The site on this bacterial coiled coil domain-containing protein posed a problem of mixed chemistry. Its helices presented aromatic and aliphatic side chains among acids and bases, so a binder had to cover greasy surface without stranding the neighbouring charges.

Target sequence: MNSKDRYMQKMEDKLEEWSAEIDLMAAKAGKVAAGARAEYHEQIAVLRGKQEEARQKLKEAQQSGENAWEDLAAGIDLAWTAMREAVTSARTRFK

Starting nanobody (VHH): QVQLVESGGGLVQAGGSLRLSCGASGTPFRIVRMGWYRQASGKQRELVASIFISGIIDYADSVKGRFTISRDNAKNTVYLQMNSLKPEDTAVYYCKAIVVDVDGLARYWGQGTQVTVSS

A model of the two together, with the target as the first chain:
Amino acid sequence: MNSKDRYMQKMEDKLEEWSAEIDLMAAKAGKVAAGARAEYHEQIAVLRGKQEEARQKLKEAQQSGENAWEDLAAGIDLAWTAMREAVTSARTRFK
Amino acid sequence: QVQLVESGGGLVQAGGSLRLSCGASGTPFRIVRMGWYRQASGKQRELVASIFISGIIDYADSVKGRFTISRDNAKNTVYLQMNSLKPEDTAVYYCKAIVVDVDGLARYWGQGTQVTVSS
């Protein structure tokens, strides 16, 4: 298994973990103050969109040649980090 | 512009240890990936270890269990702890960084530091 395949598997695992976190946040919407629930659901939709974008970039990287994958992987890694930051921020705002 | 400064290379006996450092400095940037590559005389440059901002780490099979990559994001510095060194680890070690700046992703290389492992 080469460096590309190892990265792809590890990043896929990270995306699955954050999918579960987003699902948990969605399940807790009833605990958010009634006046903030609409914004909370909009933030959940934003987070799901960001995750889908990262998954699509991962598919593109899987189809790329070995010489191009490192730049694509850097972009995926940055997108995942932005998603993680957004999830963390949302949890703080709606506690 | 980002500058990479490597240190920690030198001569060491087989079985010994070295710690390499690579510090990044310059115009504001965010490091996305840092890694170590090496090039032995007459061979192609090869990846030794890398660490992404996400925390994903990869090692070459030949160094797994002996080398450890780590980073200090506050200092924009990556380290390579090299234990149980072998003569086959003799090479010039290069630091590489992929960063994001105002123009997007950019790649930088250090000048290299010699590591020599004597038998």
């Amino acid at each position: 298994m080469n460096s590309k395949d190892r990265y792809m598997q590890k990043m896929e695992d990270k995306l699955e973990e954050w999918s579960a976190e987003i699902d948990l946040m969605a399940a807790k919407a009833g605990k958010v103050a009634a006046g903030a629930r609409a914004e909370y659901h909009e933030q959940i939709a934003v987070l799901r969109g960001k995750q889908e974008e990262a998954r699509q970039k991962l598919k593109e990287a899987q189809q790329s040649g070995e010489n191009a994958w490192e730049d694509l992987a850097a972009g995926i890694d940055l997108a995942w980090t932005a998603m993680r930051e957004a999830v963390t921020s949302a949890r703080t705002r709606f506690k | 512009q980002v500058q990479l400064v490597e240190s920690g290379g030198g001569l060491v006996q087989a079985g010994g240890s070295l710690r390499l450092s690579c510090g990044a400095s310059g115009t504001p940037f965010r490091i996305v990936r840092m890694g170590w590559y090496r090039q032995a005389s007459g061979k192609q440059r090869e990846l030794v270890a890398s660490i992404f901002i996400s925390g994903i780490i990869d090692y070459a099979d030949s160094v797994k269990g002996r080398f450890t990559i780590s980073r200090d994001n506050a200092k924009n510095t990556v380290y390579l702890q090299m234990n149980s060194l072998k003569p086959e680890d003799t090479a010039v070690y290069y630091c590489k960084a992929i960063v994001v700046d105002v123009d997007g992703l950019a790649r930088y290389w250090g000048q290299g530091t010699q590591v020599t492992v004597s038998s």

Residues are numbered sequentially along each chain, without an antibody numbering scheme. Every structure and binding outcome here was predicted, and none was measured.

In the starting model, the nanobody's CDR2 lay against target residues from Ser3 to Lys14 and from Ala73 to Thr81. CDR1 and CDR3 touched the target's Ala74 and Leu78 and formed salt bridges with its Glu70, Asp71 and Glu85. A script made each replacement in the baseline, the best design so far.

## Phe52 to Lys

The thing to know about Phe52 to Lys is that it greatly weakened the predicted interaction. The CDR2 phenyl ring had rested against the target's Tyr7, Ala73 and Asp77, and the mutant could not be placed reliably. Lysine might have paired with Asp77, but a flexible, charged chain was probably a poor substitute for a flat ring.

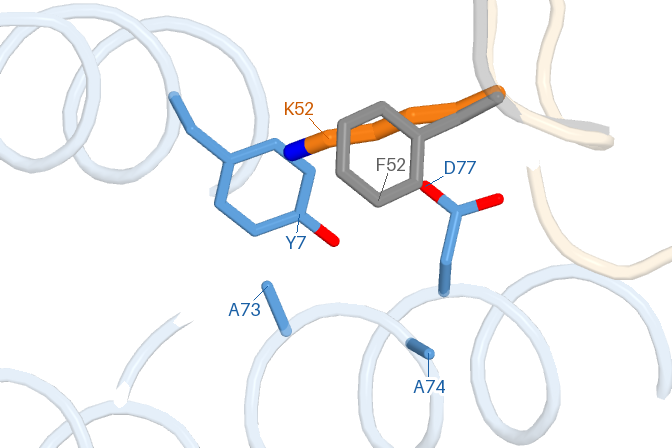
Phe52 to Lys, overlaid on the baseline pose near target Tyr7, Ala73 and Asp77, with the old side chain gray, the new one orange and target residues blue. Here and below, any dashes link polar atoms that lie close in one sampled model; the text goes by what most predictions agree on, which may be fewer bonds.

## Ser54 to Val

When we introduced Ser54 to Val, we saw much looser predicted binding. This CDR2 serine had nestled against the target's Lys14 and Trp80, with backbone hydrogen bonds to Lys14 and Asp77 and a side-chain bond to Asp77. Valine has no hydroxyl, which may explain why no convincing complex emerged.

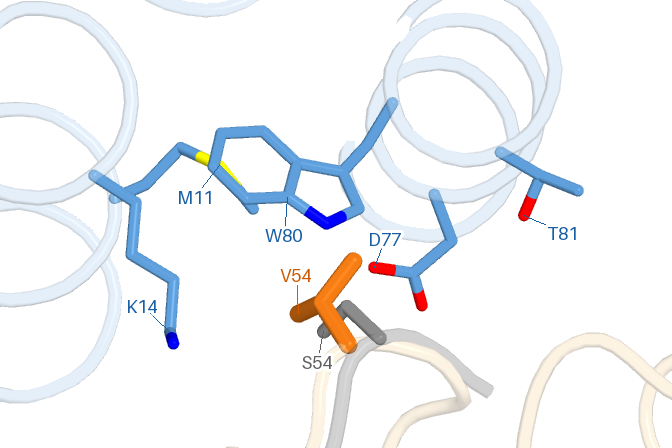
Ser54 to Val beside target Lys14, Asp77 and Trp80.

## Phe52 to Asn

Given Phe52 to Asn, the nanobody was expected to bind far worse. A small amide replaced the ring against the target's Tyr7, Ala73 and Asp77, and the pose became uncertain. Since a neutral residue fared like lysine, the missing ring seemed a likelier cause than charge.

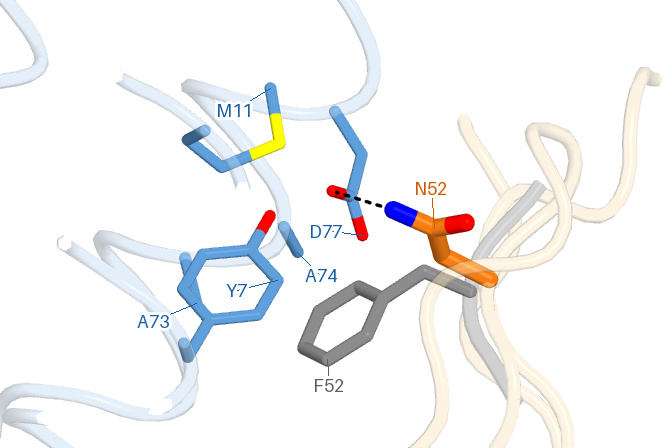
Phe52 to Asn near target Tyr7, Ala73 and Asp77.

## Arg30 to Leu

With Arg30 to Leu, predicted binding decreased relative to the baseline. The CDR1 arginine had formed a salt bridge with the target's Glu85, whereas leucine only grazed its Leu78. That slight nonpolar contact apparently did not repay the lost charge pair.

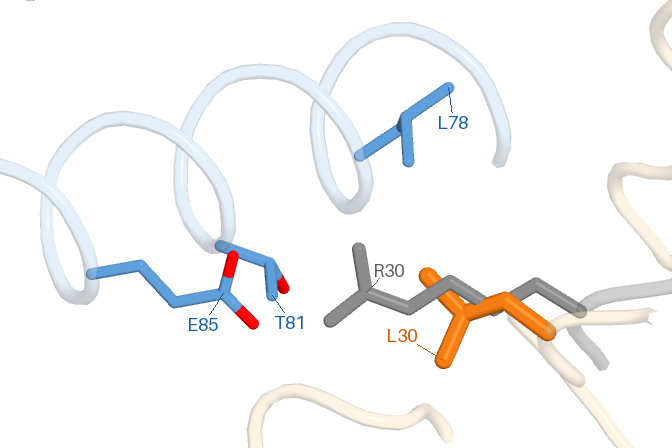
Arg30 to Leu near target Leu78 and Glu85.

## Ser54 to Ala

Ser54 to Ala sharply weakened the modelled interaction and left no dependable pose. Alanine should fit wherever serine does, so crowding was an unlikely explanation. Like valine, it removed the hydroxyl that had bonded to the target's Asp77.

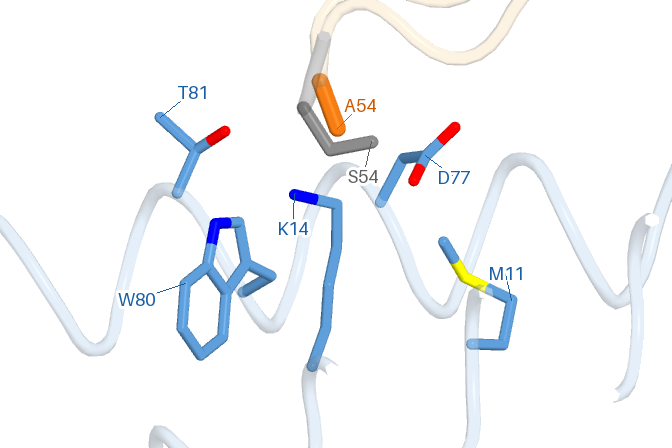
Ser54 to Ala beside target Lys14, Asp77 and Trp80.

## Ile53 to Val

Introducing Ile53 to Val gave looser predicted binding. This CDR2 position kept its backbone hydrogen bond to the target's Asp77 but no longer touched Thr81. Valine is one carbon smaller, so the side chain's reach appeared to matter.

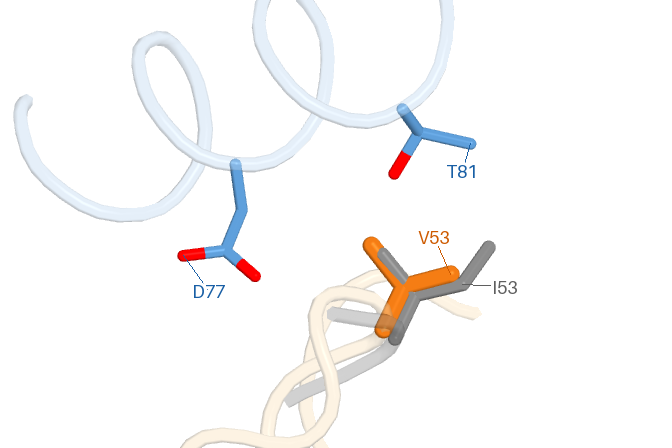
Ile53 to Val beside target Asp77 and Thr81.

## Ser54 to Gly

A nanobody carrying Ser54 to Gly was predicted to bind far worse, and its placement was unreliable. Glycine frees the backbone but offers no side chain to the target's Lys14, Asp77 or Trp80. Larger and smaller replacements had now fared alike, pointing again to the hydroxyl.

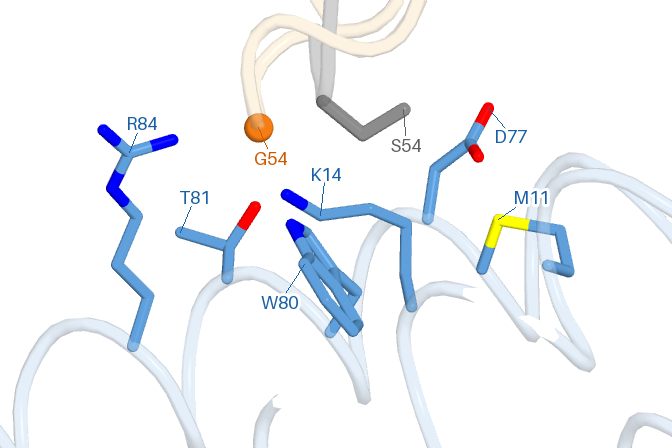
Ser54 to Gly near target Lys14, Asp77 and Trp80.

## Ile57 to Glu

Once Ile57 to Glu was made, binding was expected to fall below the baseline. This CDR2 residue met the target only through a backbone hydrogen bond to Lys10, which glutamate preserved. The contacts therefore did not explain the decline.

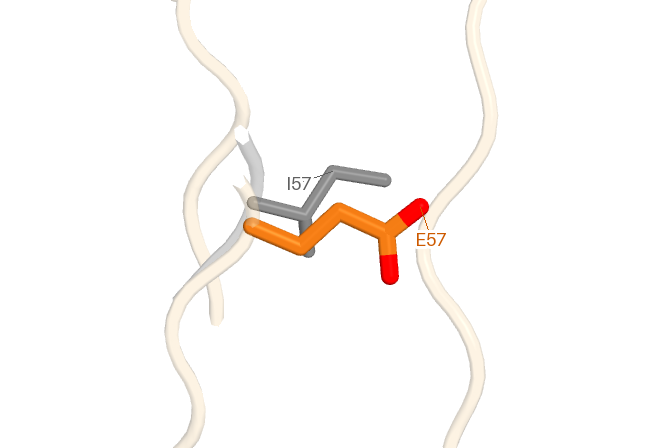
Ile57 to Glu, with no target residue close enough to be drawn.

## Asp58 to Asn

The main point about Asp58 to Asn is that it severely weakened the predicted interaction. The CDR2 aspartate had touched and hydrogen-bonded to the target's Ser3 and formed a salt bridge with Arg6. Asparagine keeps the shape without the charge, yet gave no credible pose, suggesting that the charge was important.

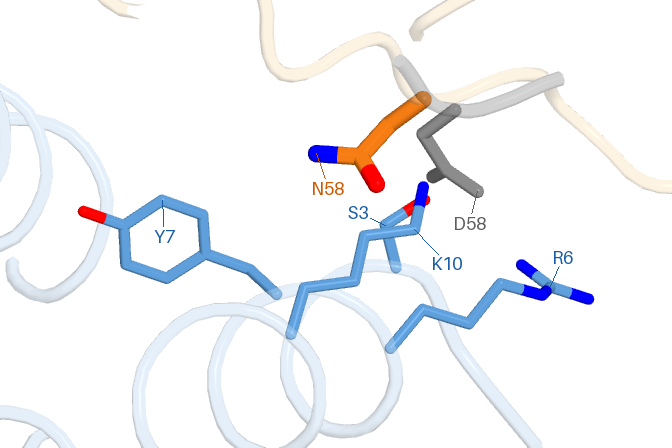
Asp58 to Asn near target Ser3 and Arg6.

## Asp58 to Ser

When Asp58 to Ser went in, modelled binding became much looser, again without a trustworthy pose. Serine can hydrogen-bond but cannot balance the target's Arg6. The nanobody's own framework Lys64 lay near that arginine in the baseline, so removing the acid may also have exposed a repulsion.

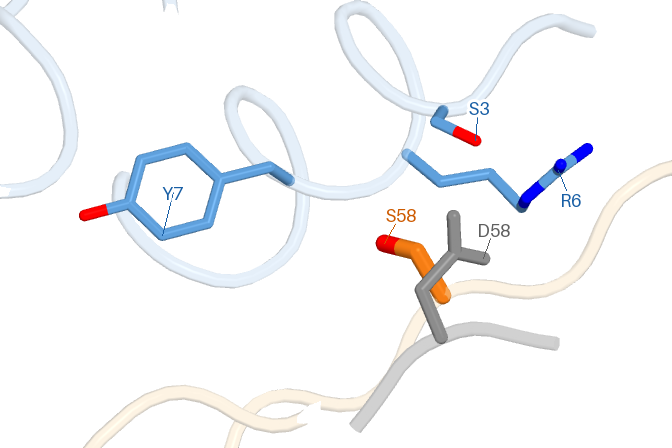
Asp58 to Ser near target Ser3, Arg6 and Tyr7.

## Phe52 to Tyr

Given Phe52 to Tyr, the nanobody was expected to bind about as well as before. The ring still lay against the target's Tyr7, Ala73 and Asp77, and the added hydroxyl found no new partner. Keeping an aromatic face seemed sufficient to hold level, and the baseline retained phenylalanine.

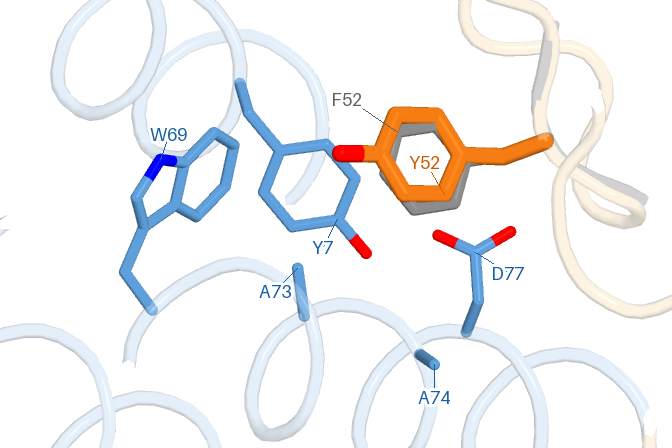
Phe52 to Tyr against target Tyr7, Ala73 and Asp77.

## Ile56 to Leu

With Ile56 to Leu, predicted binding dropped far below the baseline. The CDR2 isoleucine had fitted among the target's Tyr7, Lys10, Met11 and Lys14, while the mutant had no well-defined pose. Leucine is similarly greasy but branches one carbon farther out, so this niche probably selected for shape.

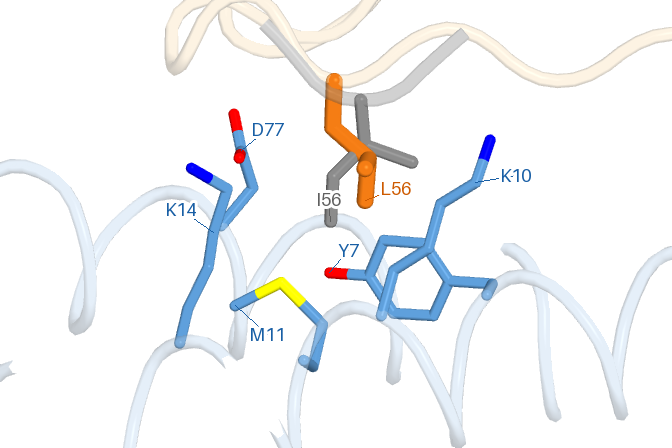
Ile56 to Leu among target Tyr7, Lys10, Met11 and Lys14.

## Val32 to Ile

Val32 to Ile weakened the computed interaction. Both side chains at this CDR1 position touched the target's Ala74 and Leu78, so the added carbon bought no new partner. A snug fit may have been disturbed, though the contacts did not show why.

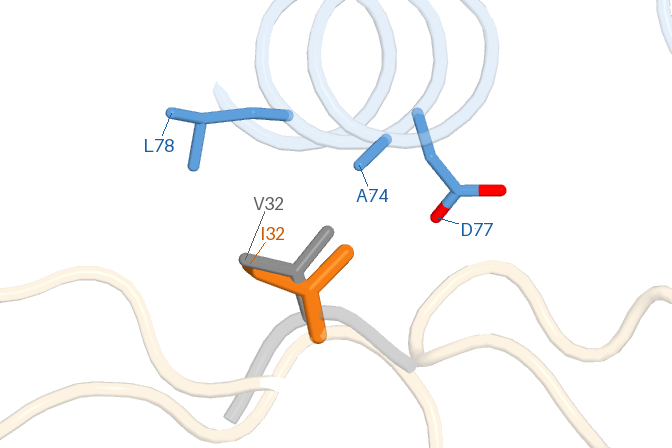
Val32 to Ile against target Ala74 and Leu78.

## Ile57 to Leu

On introducing Ile57 to Leu, we saw looser predicted binding. The backbone bond to the target's Lys10 survived, as it had with glutamate, leaving the loss unexplained. Both replacements lack isoleucine's beta branch, which perhaps helped to hold the nanobody's strand in shape.

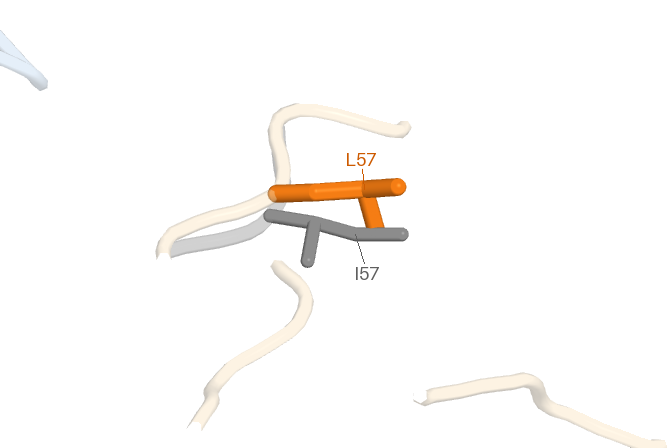
Ile57 to Leu, with no target residue near enough to appear.

## Arg30 to Asn

The nanobody given Arg30 to Asn was predicted to bind far worse and could not be positioned with confidence. Short, neutral asparagine could not reproduce the salt bridge to the target's Glu85. Leucine had lost it too, but its slight touch on Leu78 may have softened the cost.

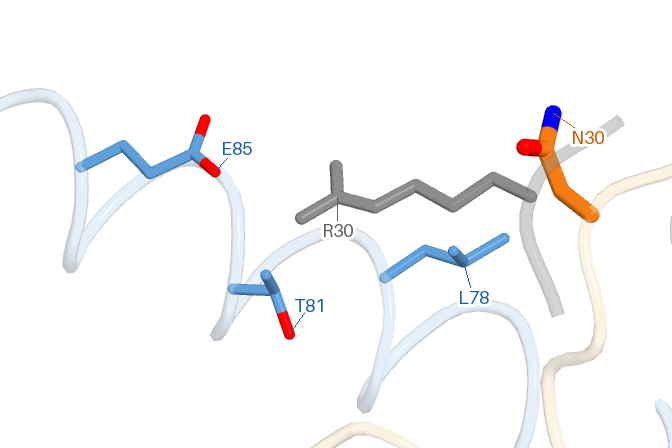
Arg30 to Asn near target Leu78, Thr81 and Glu85.

## Ile56 to Pro

Once Ile56 to Pro was made, expected binding fell steeply, and no reliable complex remained. Proline was probably too compact to fill the space among the target's Tyr7, Lys10, Met11 and Lys14. It also removes a backbone NH and could have distorted CDR2.

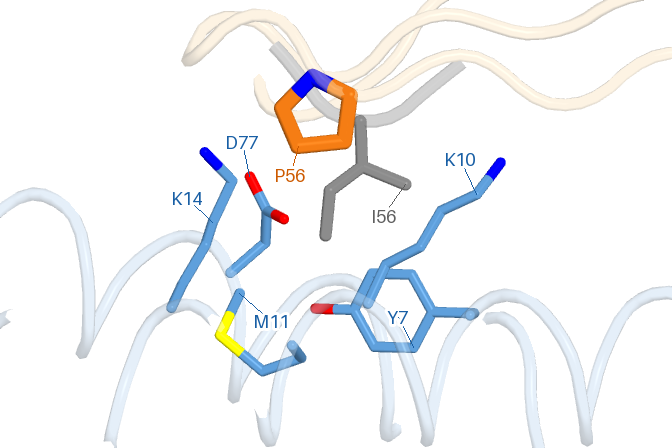
Ile56 to Pro, overlaid on the baseline pose among target Tyr7, Lys10, Met11 and Lys14.

## Ile56 to Arg

What mattered about Ile56 to Arg was that it greatly weakened the predicted interaction, leaving the pose unresolved. A long cation would be unwelcome beside the target's Lys10 and Lys14. Since leucine and proline had also fared badly, however, losing isoleucine's fit was the likelier common cause.

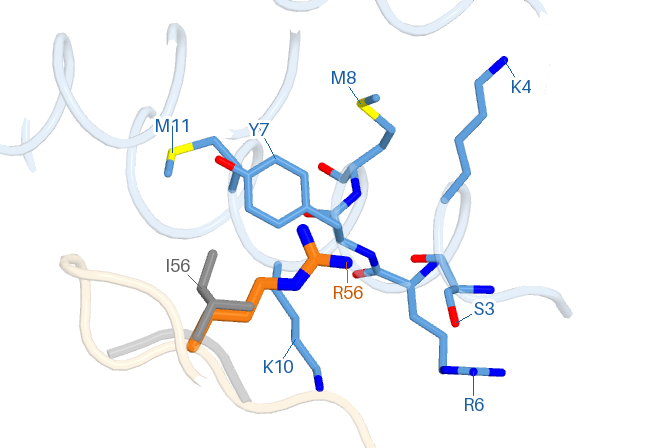
Ile56 to Arg, overlaid on the baseline pose near target Tyr7, Lys10 and Met11.

## Ile53 to Met

When we introduced Ile53 to Met, we saw tighter predicted binding. Methionine kept the backbone bond to the target's Asp77 and the contact with Thr81, and also reached Leu78. Valine had covered less of this helix, so the longer, flexible nonpolar chain plausibly helped by covering more. This mutant became the baseline.

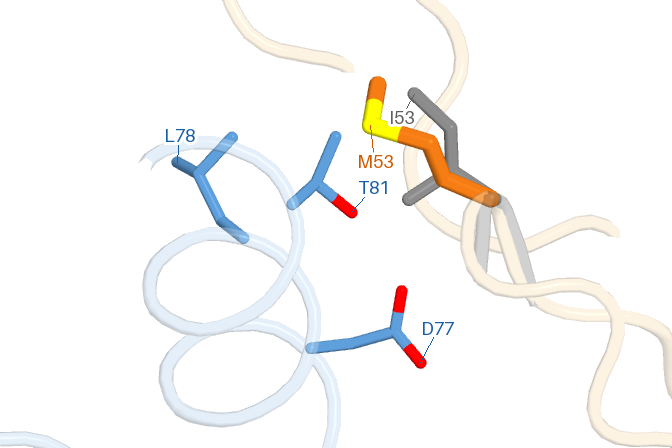
Ile53 to Met against target Asp77, Leu78 and Thr81.

## Phe52 to Trp

Given Phe52 to Trp, the Met53 baseline was expected to bind better. The indole retained the target's Tyr7, Ala73 and Asp77 and added Trp69 and Ala74, so a broader aromatic face probably filled the site more fully. Nearby, the nanobody's Leu105 took over from its Ile98 against Ala74, and its Arg33 lost close packing with the target's Glu70 while keeping their salt bridge. This replacement was kept too.

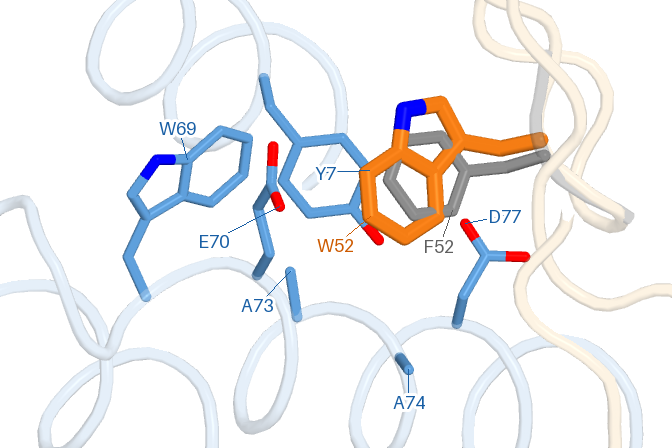
Phe52 to Trp among target Tyr7, Trp69, Ala73, Ala74 and Asp77.

## What the target wanted

The best design combined Ile53 to Met with Phe52 to Trp. It was predicted to bind far better than the starting nanobody, although its modelled interface was only moderately confident.

Final sequence: QVQLVESGGGLVQAGGSLRLSCGASGTPFRIVRMGWYRQASGKQRELVASIWMSGIIDYADSVKGRFTISRDNAKNTVYLQMNSLKPEDTAVYYCKAIVVDVDGLARYWGQGTQVTVSS

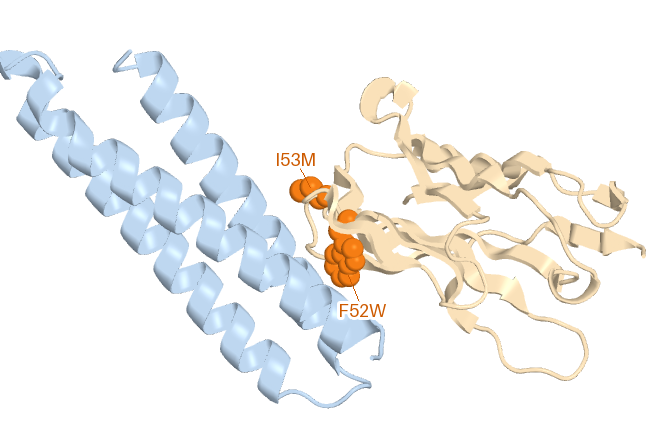
The final complex, with the target pale blue, the nanobody pale orange and the changed side chains, Trp52 and Met53, as orange spheres.

The predictions placed most of the demands on CDR2. They favored an aromatic ring at nanobody position 52, best of all tryptophan, and a long nonpolar chain at 53 to reach the target's Leu78 and Thr81. They also favored the nanobody's Ser54 hydroxyl for the target's Asp77, Ile56 for the niche beside Tyr7 and Met11, Asp58 for Arg6, and Arg30 for Glu85. Salt bridges from the nanobody's Arg33 and Lys96 to Glu70, and from Arg107 to Asp71, persisted but were never tested by replacement.

The predictions argued against neutralizing nanobody positions 30 or 58, removing the ring at 52 or the hydroxyl at 54, and shortening 53. Even conservative replacements of Val32, Ile56 and Ile57 were disfavored. What they rewarded was broader nonpolar coverage of the target's helices with the salt bridges left intact.